User: The target is a DUF2961 domain-containing protein, and the binder is a 74-residue minibinder. Every structure and binding outcome discussed here is computed; none of these binders has been made or measured in a laboratory.
Target sequence: MQSMLGALPFQNGVVTRMINAENPTGEKGGGAKEIPNPDDPNLPHSFAAKDLGKGWKVRPFIDLDTGETKTLAAIEGPGCINHFWITTSAKQWRTLVIRIYWDGEESPSVEAPLGDFFAMGFDSHPHTVNSMPVVVAPQKGCNSYWQMPFRKHARITLSNDGTEKVGIIAYKLLYKLHEVPADAAYFHAQWRRSLSTRDHPEHTILDGVKGGGAYVGTYLAWTAHSQGWWGEGEVKFFLDGDDEYPTICDNGTEDYFGGAWGFHKSEKEPFEQVFNTPFVGMPLAHTGGTDGPRYFGLYRWHVLDSIGFAENLKVTVQTLGWWPDRTYQPLTDDVASTAFWYQSEPHTPFPELPPLVERWQR
Starting binder sequence: LELDEDDIIELSDDWIILGIIPIDDDDEDDDDEDREEIIEFMREVLERRGDDPDDYLLRIGRYNGYRQLIAVRR

Here is the predicted structure of the unmutated complex.
């Protein structure tokens, strides 16, 4: 397999397409065909183009009503999605759910709140993400570079579970049409949230995976209701018949995300410092003020260090801090995560996504 | 501030939502003046339930026009 830069000279003959509101099917020659009609309530941006006509910017976005699900893309395979860009006018991105279905399957292989899919689960505190597979530009310009092969069909949907219409959804999906090698796996993502307890100071990041694949990333949205340090818990990977004891056991939450010494700016300035790198980061560290919760957003992308499995996979994190006597404190914190992995299809159906009232940021 | 007992949600033995308060669009006006009053109200709610408020951390969460009144066991 060639390096990312080394592969660029060998794109000859690959069919490239893009789906957006200006070319909803992605068909060859299908872009910019809408005609301005300033009086059409279904073309709200049409007034801007009223004097320019066909071939100009007339329909750059869609809307999404309360309770509505729209298909963002339906692509006949074989092919691969290479880039997904989206931004929305929604006030609360946890009301929006992205789902992806491979090859006509009824169960989604990707299911997550929209912001949590892009490592921006705390959308009320917008921030950048500057990483290899996921990039968030200022004002929530969200980008995925996960490579998503499909053999028969790809269907991407967005649902609005909220109580307000979303007036602007601007998006694009760039994809290529080509044969897919027989050993290529399908992209998956699963969102989970739990409230850890003193008796069960643990969050399940991923469970129920059957079959072979590779784990490729973790996004963690940690709401610390606890006081003090929250990052002592180990991330554990239970592989291929592991039950009580994991094959991979990280040193701590901080350590799994590639940090050290509390993510502090320095010994003299001992407060959490945000950072972004291609593979690990903490793009959000927000103090809640007096009596408010603290918010930490973290990512680790196993791009160079994917975790292979052959039979099954479970991934957990302990929620641990410190008691004053310097013993480990089981924390009562609020943890959400998005797990990212590749595996064959069909996959084990995901647990039902929690209703909005159980997704709400606390 | 008034909370109906029907508005209390026990999420687990360690997690109680004591209520939800709408926030004015101007968030800056709410911070310090009613915070202590809200905390004392949350303690009174816990006492009426037969709970010891000192067993809990009391949090006032803020997200998109709401304050969630949260009791989390220490």
């Amino acid at each position: 397999m060639q390096s990312m830069l080394g592969a660029l000279p060998f794109q000859n003959g690959v069919v490239t397409r893009m789906i957006n509101a200006e070319n909803p099917t992605g068909e060859k020659g299908g872009g910019a065909k809408e005609i301005p009609n300033p009086d059409d309530p279904n073309l709200p941006h049409s007034f801007a183009a009223k004097d320019l006509g066909k071939g100009w910017k007339v329909r750059p976005f869609i809307d999404l009503d309360t309770g509505e699900t729209k298909t963002l893309a339906a692509i006949e395979g074989p092919g691969c999605i290479n880039h997904f860009w989206i931004t929305t006018s929604a006030k609360q991105w946890r009301t929006l759910v992205i789902r992806i279905y491979w090859d006509g399957e009824e169960s989604p292989s990707v299911e997550a709140p929209l912001g949590d899919f892009f490592a921006m689960g705390f959308d009320s505190h917008p921030h950048t993400v500057n990483s290899m597979p996921v990039v968030v530009a200022p004002q929530k310009g969200c980008n995925s570079y996960w490579q998503m092969p499909f053999r028969k069909h790809a269907r991407i949907t967005l649902s609005n579970d909220g109580t307000e219409k979303v007036g602007i959804i601007a998006y694009k999906l760039l994809y290529k049409l080509h044969e897919v090698p027989a050993d290529a796996a399908y992209f998956h993502a699963q969102w989970r949230r739990s409230l850890s307890t003193r008796d069960h100071p643990e969050h399940t990041i991923l469970d129920g995976v059957k079959g072979g694949g590779a784990y490729v990333g973790t996004y963690l949205a940690w709401t610390a209701h606890s006081q003090g340090w929250w990052g002592e818990g180990e991330v554990k990977f239970f592989l291929d018949g592991d039950d009580e004891y994991p094959t991979i056991c990280d040193n701590g939450t901080e350590d799994y995300f590639g940090g050290a010494w509390g993510f502090h700016k320095s010994e003299k300035e001992p407060f959490e410092q945000v950072f972004n790198t291609p593979f690990v980061g903490m793009p959000l560290a927000h103090t809640g003020g007096t009596d408010g919760p603290r918010y930490f957003g973290l990512y680790r992308w196993h791009v160079l260090d994917s975790i292979g499995f052959a039979e099954n996979l479970k991934v957990t994190v302990q929620t641990l801090g410190w008691w004053p006597d310097r013993t480990y404190q089981p924390l009562t914190d609020d943890v959400a995560s998005t797990a990212f992995w590749y595996q064959s299809e069909p996959h084990t159906p995901f647990p039902e996504l929690p209703p909005l009232v159980e997704r709400w940021q606390r | 501030l008034e909370l109906d007992e029907d508005d209390i949600i026990e999420l687990s033995d360690d997690w109680i939502i004591l209520g939800i308060i709408p926030i004015d669009d101007d968030d800056e006006d709410d911070d310090d003046e009613d915070r202590e009053e809200i905390i004392e109200f949350m303690r009174e709610v816990l006492e009426r339930r037969g709970d010891d408020p000192d067993d809990y951390l009391l949090r006032i969460g803020r997200y998109n026009g709401y304050r969630q009144l949260i009791a989390v066991r220490r």
The first substitution is W15D, in the binder's strand 2. In the parent, W15 packs against the target's L195, H225, T332, D333 and D334, and its side chain hydrogen-bonds to the backbone of S196. Does W15D strengthen the predicted hold on the target?

Expert: No, binding is predicted to get weaker, so the starting design remains the parent. With D15 the model no longer settles on a confident placement, so no new contacts can be read. A likely reason is that a small, charged side chain replaces a large aromatic one, and does so beside two target acids, D333 and D334.

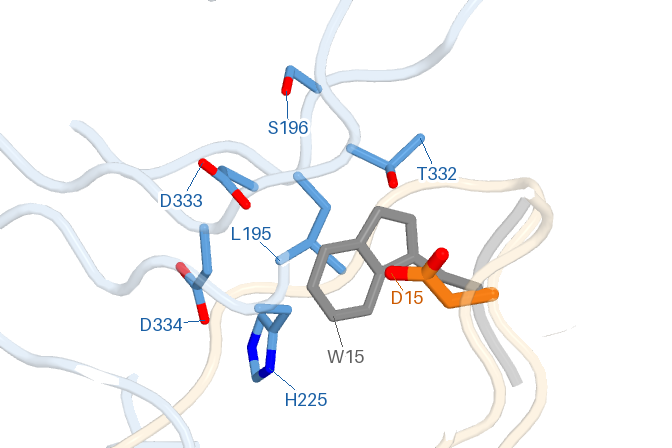
W15D, with the old side chain in gray, the new one in orange and target residues L195, S196, H225, T332, D333 and D334 in blue, laid onto the earlier design's pose. These views use one predicted model apiece and draw its polar contacts as dashes; only those that persist from model to model count as bonds in the text.

User: Next is L57K, in strand 3. L57 only grazes the target's H225, S226 and Q227. True or false: relative to the parent, L57K is predicted to favor binding.

Expert: False; it is predicted to disfavor binding, and the parent stays. Again the modelled complex loses its confident placement. L57 makes little contact to begin with, so the contacts explain this only in part. Perhaps a long, charged lysine is a poor replacement for a nonpolar side chain at this spot.

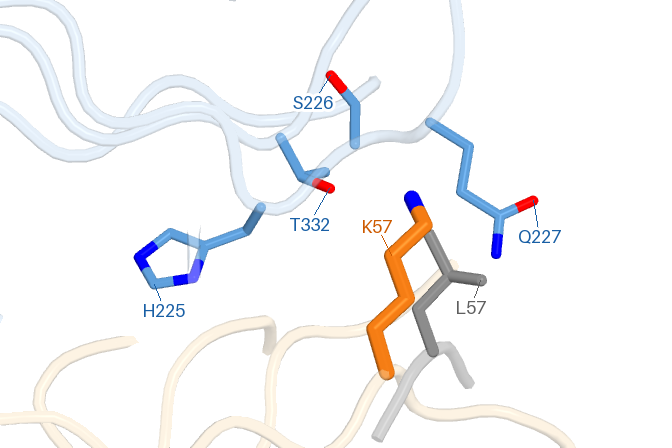
L57K beside target residues H225, S226, Q227 and T332.

User: R74 is in the loop at the binder's C-terminal end, where its backbone hydrogen-bonds to the target's R198. I would like to know how the R74D design compares with the parent in predicted affinity.

Expert: It is predicted to match the parent closely, and it is not carried forward. D74 keeps the backbone hydrogen bond and adds a salt bridge with R198, as opposite charges allow. But the binder's D14 loses its hydrogen bond to the backbone of R198 and its packing on T332. The gain and the losses may roughly cancel.

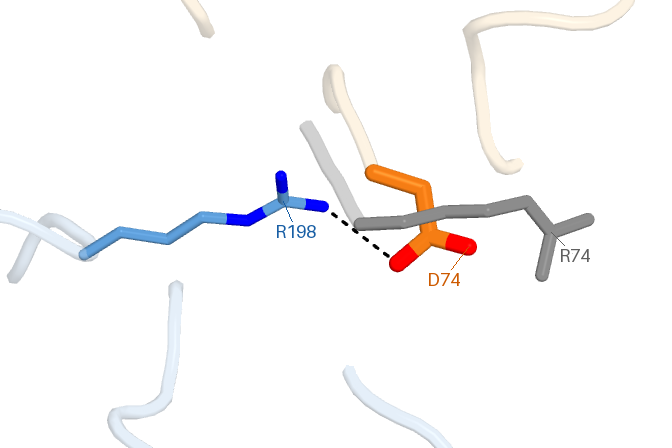
R74D beside target residue R198.

User: I17 sits in strand 2 and just brushes the target's R362. I'd be obliged if you could tell me whether I17E improves the predicted affinity.

Expert: Yes, affinity is predicted to improve by a large margin, and I17E becomes the new parent. E17 forms a salt bridge with R362. Nearby, W15 now packs on R362, while R35 and I39 pack on D291. The likely reason is charge: an acid suits a target arginine better than a nonpolar side chain does.

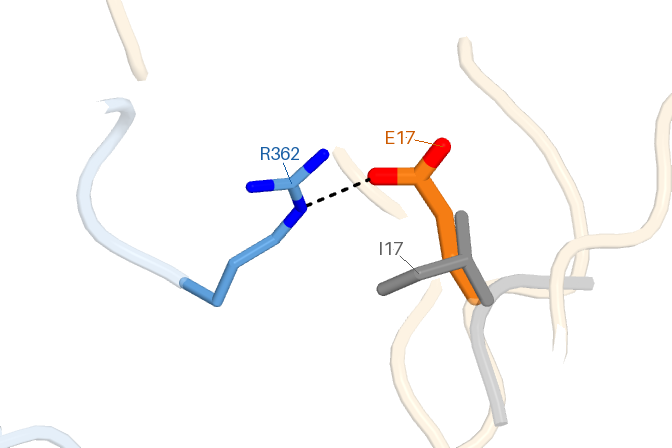
I17E beside target residue R362.

User: Now three substitutions together: R59Y/I60T/R74Q. In strand 3, R59 packs on the target's H225 and hydrogen-bonds to its backbone, while I60 shares a backbone-to-backbone hydrogen bond with D291. R74 still makes its backbone hydrogen bond to R198. Is predicted binding enhanced?

Expert: No, it is predicted to be strongly diminished, and the I17E design stays the parent. No confident placement survives, so the fate of each contact is unknown. R59 is the only one of the three whose side chain bonds to the target, which makes its loss a suspect, but the substitutions came together and none can be singled out.

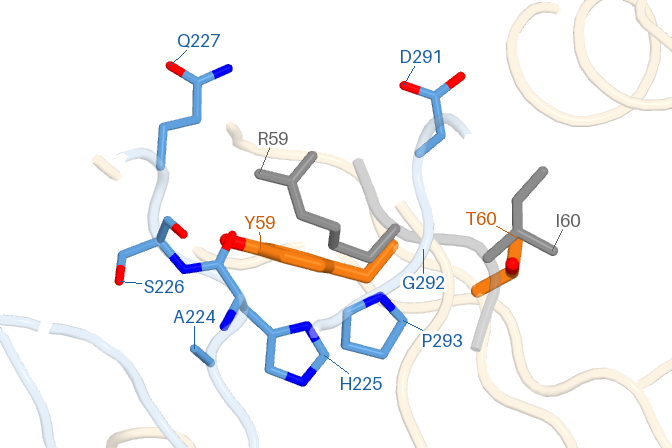
R59Y and I60T beside target residues A224, H225, S226, Q227, D291, G292 and P293, laid onto the earlier design's pose.

User: G61, also in strand 3, lies close to the target's P293 and Y295 but has no side chain to offer them. Does G61S make this binder stickier in the predictions?

Expert: Yes, it is predicted to be stickier, and G61S joins I17E in the new parent. S61 packs on P293 and hydrogen-bonds to the backbone of R362. The binder's Q68 also gains a hydrogen bond to W360, though W15 gives up its packing on R362. A small polar side chain probably fits here while adding a bond that glycine cannot make.

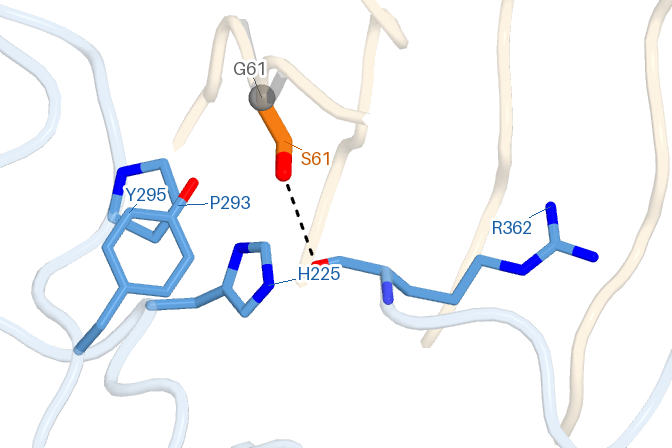
G61S beside target residues H225, P293, Y295 and R362.

User: The next design is L1M/I20E/Q68L. L1, near the start of the chain, and I20, in strand 2, have no steady contact with the target. Q68, in strand 4, hydrogen-bonds to W360 and to the backbone of Q361. Does this set strengthen the predicted hold?

Expert: No, binding is predicted to get weaker, and the parent stays. M1 and E20 still have no steady contact, and L68 merely skims Q361 and R362. I70 gains packing on R362. Leucine cannot replace glutamine's side-chain hydrogen bonds, but this design alone does not show which substitution does the harm.

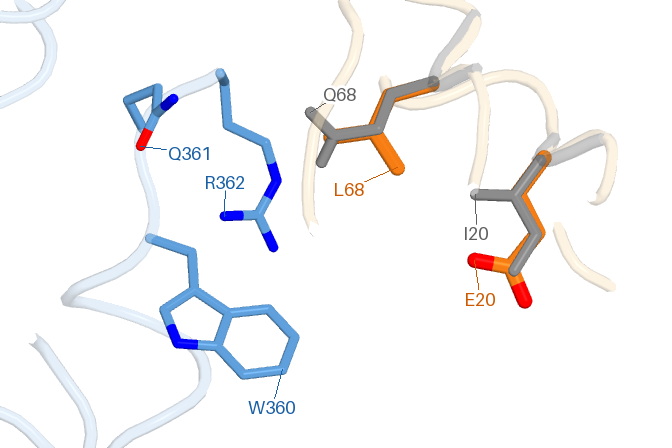
Q68L and I20E, with target residues W360, Q361 and R362.

User: D14 is in the loop before strand 2, where it packs on the target's T197 and hydrogen-bonds to the backbone of R198. True or false: relative to the parent, D14N is predicted to favor binding.

Expert: False; it is predicted to disfavor binding, and the parent is unchanged. N14 still packs on T197 but loses the bond to R198. Elsewhere, Q68 loses its bond to W360 and R73 its backbone bond to T332, while S61 gains one to Q361. Losing the negative charge near R198 may be part of the cause.

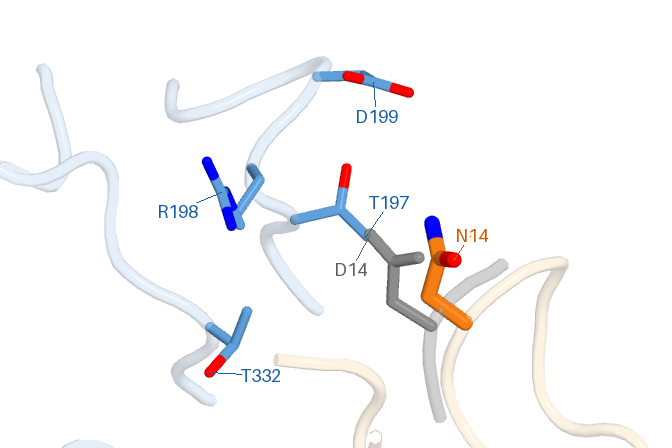
D14N beside target residues T197, R198, D199 and T332.

User: Now I20E by itself. I20 has no steady contact with the target. How does this design compare with the parent in predicted affinity?

Expert: It is predicted to fall short of the parent, which stays. E20 does not reach the target either. I70 gains packing on R362, and S61 loses its hydrogen bond to the backbone of R362. That lost bond may contribute, but the contacts do not fully explain the result.

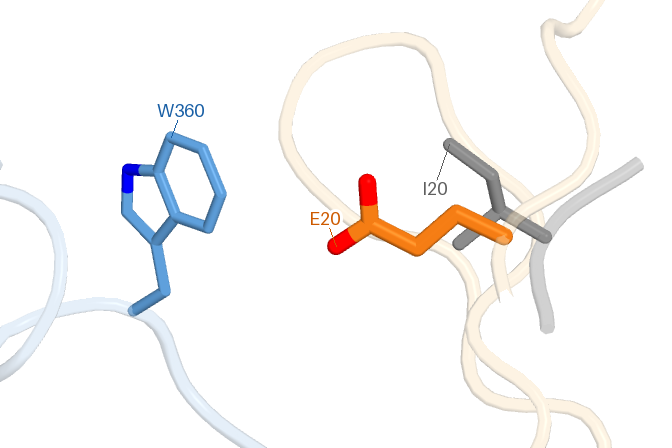
I20E, with target residue W360 drawn.

User: And Q68L by itself? Q68 hydrogen-bonds to W360 and to the backbone of Q361. Does the substitution improve the predicted affinity?

Expert: No, affinity is predicted to hold steady, and the parent is kept. L68 packs on W360 and R362, and W15 and I70 also pack on R362. Added nonpolar contact probably makes up for the lost hydrogen bonds. In the earlier triple design, then, I20E is the likelier source of harm, although L1M has not been tried alone.

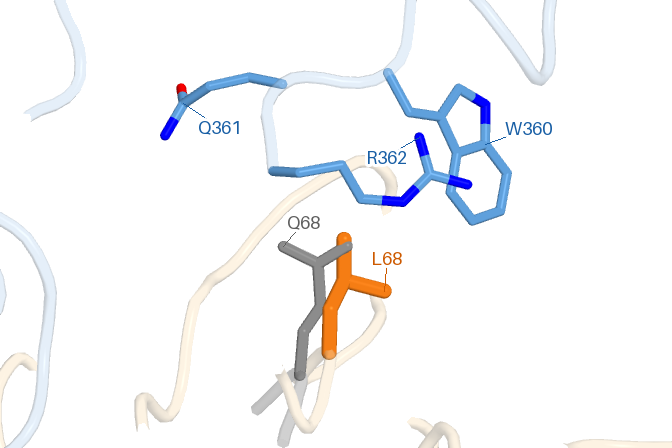
Q68L beside target residues W360, Q361 and R362.

User: Next, E17Q/L58H/R59N. E17 holds its salt bridge with R362, L58 sits at the edge of D291, and R59 packs on H225 and bonds to its backbone. Is predicted binding enhanced?

Expert: No, it is predicted to be greatly diminished, and the parent stays. Q17 keeps only an uncharged hydrogen bond to R362. H58 remains at the edge of D291. N59 keeps the bond to H225 and also packs on G292 and P293. Elsewhere, I39 loses D291 and Q68 loses W360, while S61 packs on R362. Losing the charge at position 17 may matter, but the three effects cannot be separated.

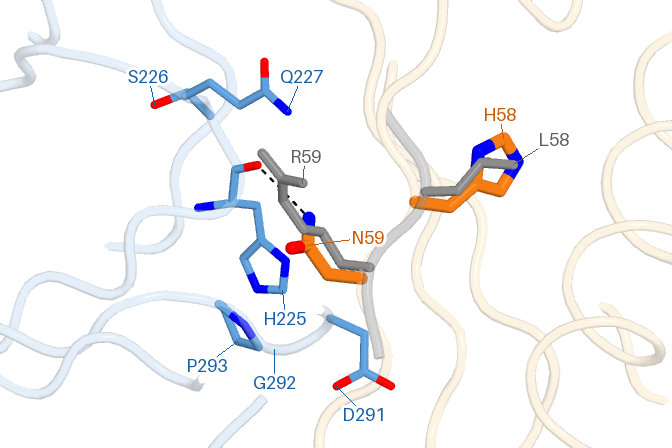
R59N and L58H beside target residues H225, S226, Q227, D291, G292 and P293.

User: Another triple: D31G/R59F/R73L. D31, in a loop, lies near T290, and R59 makes its usual contacts with H225. R73, in strand 4, makes a backbone hydrogen bond to T332, with its positive charge close to that of R198. Does this make the binder stickier?

Expert: No, it is predicted to be much less sticky, and the parent remains. The model finds no confident placement, so there are no new contacts to compare. Removing R73's like charge near R198 does not rescue the design. R59F gives up a polar, charged side chain, which may hurt, but the blame cannot be assigned.

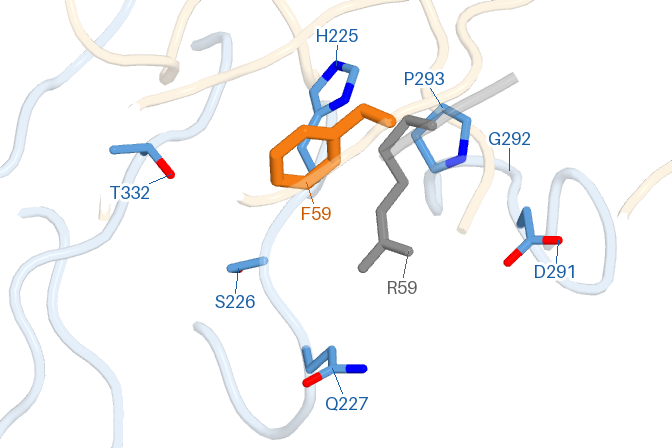
R59F beside target residues H225, S226, Q227, D291, G292, P293 and T332, laid onto the earlier design's pose.

User: Consider S12N/D34E/L57I. S12, in strand 1, lightly touches L195 and T197. D34, in helix 1, has no steady contact with the target, and L57 packs on S226 and Q227. Does this set strengthen the predicted hold?

Expert: Yes, it is predicted to strengthen binding, and all three substitutions enter the new parent. N12 hydrogen-bonds to the backbone of L195, E34 still makes no steady contact, and I57 packs on S226 alone. The new bond from N12 is the clearest gain, though the improvement belongs to the set and not to any one member.

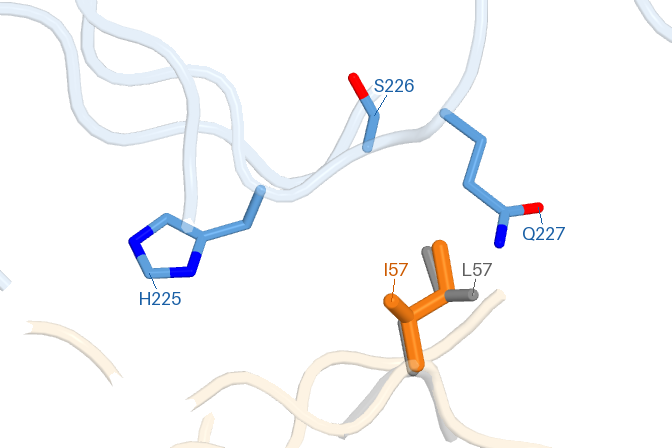
L57I beside target residues H225, S226 and Q227.

User: Now D14Y/E17L/R62L. D14 packs on T197 and T332 and bonds to the backbone of R198, E17 has its salt bridge with R362, and R62, in strand 3, grazes Y295 and Q361. True or false: this is predicted to favor binding relative to the parent.

Expert: False; it is predicted to disfavor binding strongly, and the parent stays. Y14 packs on T197, R198, D199 and T332 and hydrogen-bonds to D199, so it gains contact. L17 only skims R362, and L62 only Y295. The lost E17 salt bridge is a plausible cause, but the substitutions came as a group.

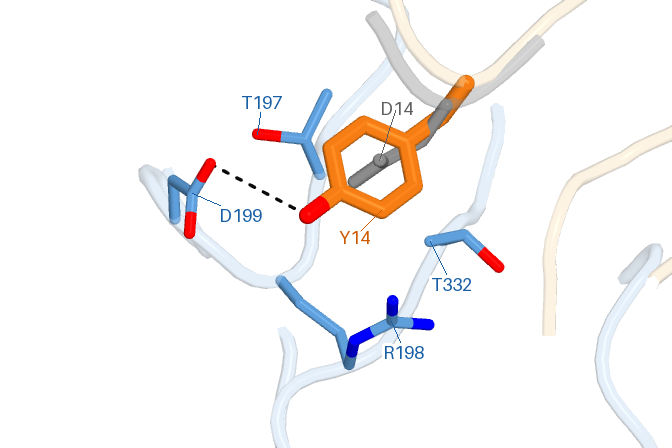
D14Y beside target residues T197, R198, D199 and T332.

User: Next, Y63F/V72A/R73Q. Y63, in strand 3, hydrogen-bonds to Q92 and packs on Q92, W360 and Q361. V72, in strand 4, packs on H225 and T332. R73 packs on R198 and makes its backbone bond to T332. How does this design compare in predicted affinity?

Expert: It is predicted to fall far short of the parent, which is kept. F63 packs on Q92, T95, L356 and W360 but cannot make tyrosine's hydrogen bond. A72 barely reaches T332, while Q73 keeps both of R73's contacts. D14 gains a salt bridge with R198, yet E17 loses its own with R362. Less polar reach at 63 and less bulk at 72 may both contribute; their shares are unknown.

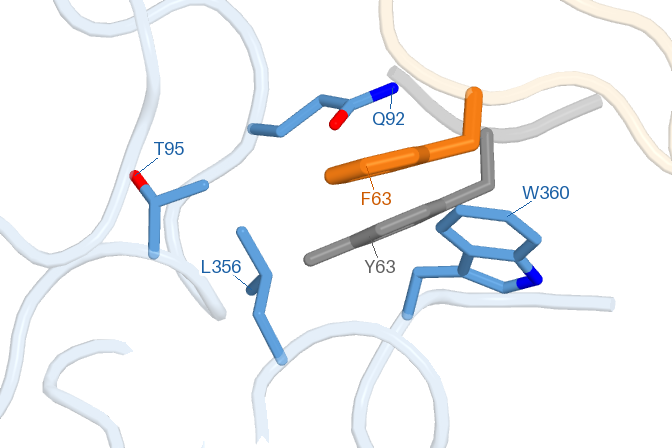
Y63F beside target residues Q92, T95, L356 and W360, with the old binder laid onto the new pose.

User: R35, in helix 1, packs on T290 and D291 and forms a salt bridge with D291. Does R35F improve the predicted affinity?

Expert: No, affinity is predicted to drop, and the parent stays. F35 keeps only a backbone hydrogen bond to D291. The likely reason is charge: phenylalanine cannot pair with the target's acid as arginine does.

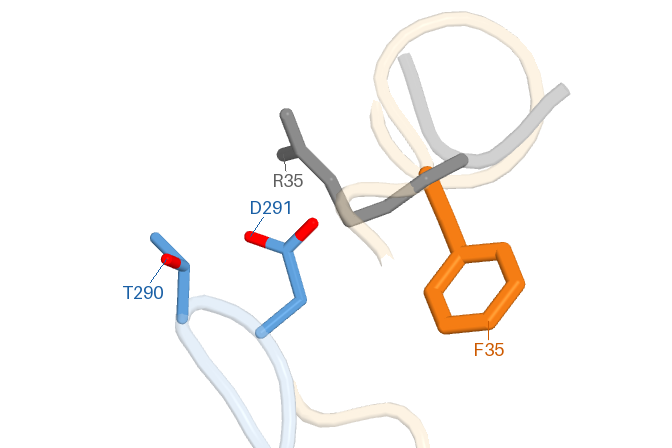
R35F beside target residues T290 and D291.

User: Which design is the overall best, and what does it contain?

Expert: It is the parent left standing after the last comparison, carrying I17E, G61S, S12N, D34E and L57I. It is predicted to bind far better than the starting design.
Final binder sequence: LELDEDDIIELNDDWIELGIIPIDDDDEDDDDEEREEIIEFMREVLERRGDDPDDYILRISRYNGYRQLIAVRR

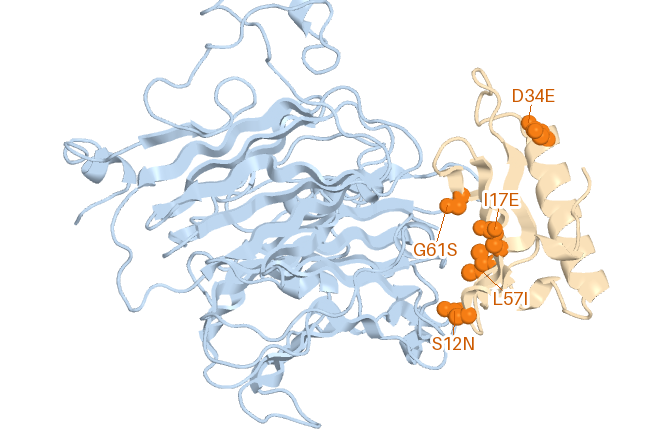
The whole final complex, with the target in pale blue, the binder in pale orange and the side chains that differ from the start as orange spheres.

User: What, then, does this target want from a binder?

Expert: The predictions favor matching charge to charge. They favor an acid at 17 facing R362, since glutamine and leucine there both appear in much weaker designs, though always alongside other substitutions. They favor arginine at 35 facing D291, and aspartate at 14 near R198, where asparagine alone does worse.

They also favor a large aromatic at 15, set among L195, H225 and T332; aspartate there is predicted to fail. Position 61 suits a small polar side chain such as serine. Position 57 accepts leucine or isoleucine but not lysine, and asparagine at 12 looks useful, though it is untested alone.

Some positions are more forgiving: 68 tolerates glutamine or leucine, and 74 tolerates arginine or aspartate. Position 20 does better with isoleucine than with glutamate, despite making no steady contact with the target.

R59, I60, Y63, V72 and R73 changed only in groups that did much worse, so keeping them is the cautious choice, not a proven need. Above all, the predictions advise against removing a charge that pairs with the target, or putting an acid where W15 packs.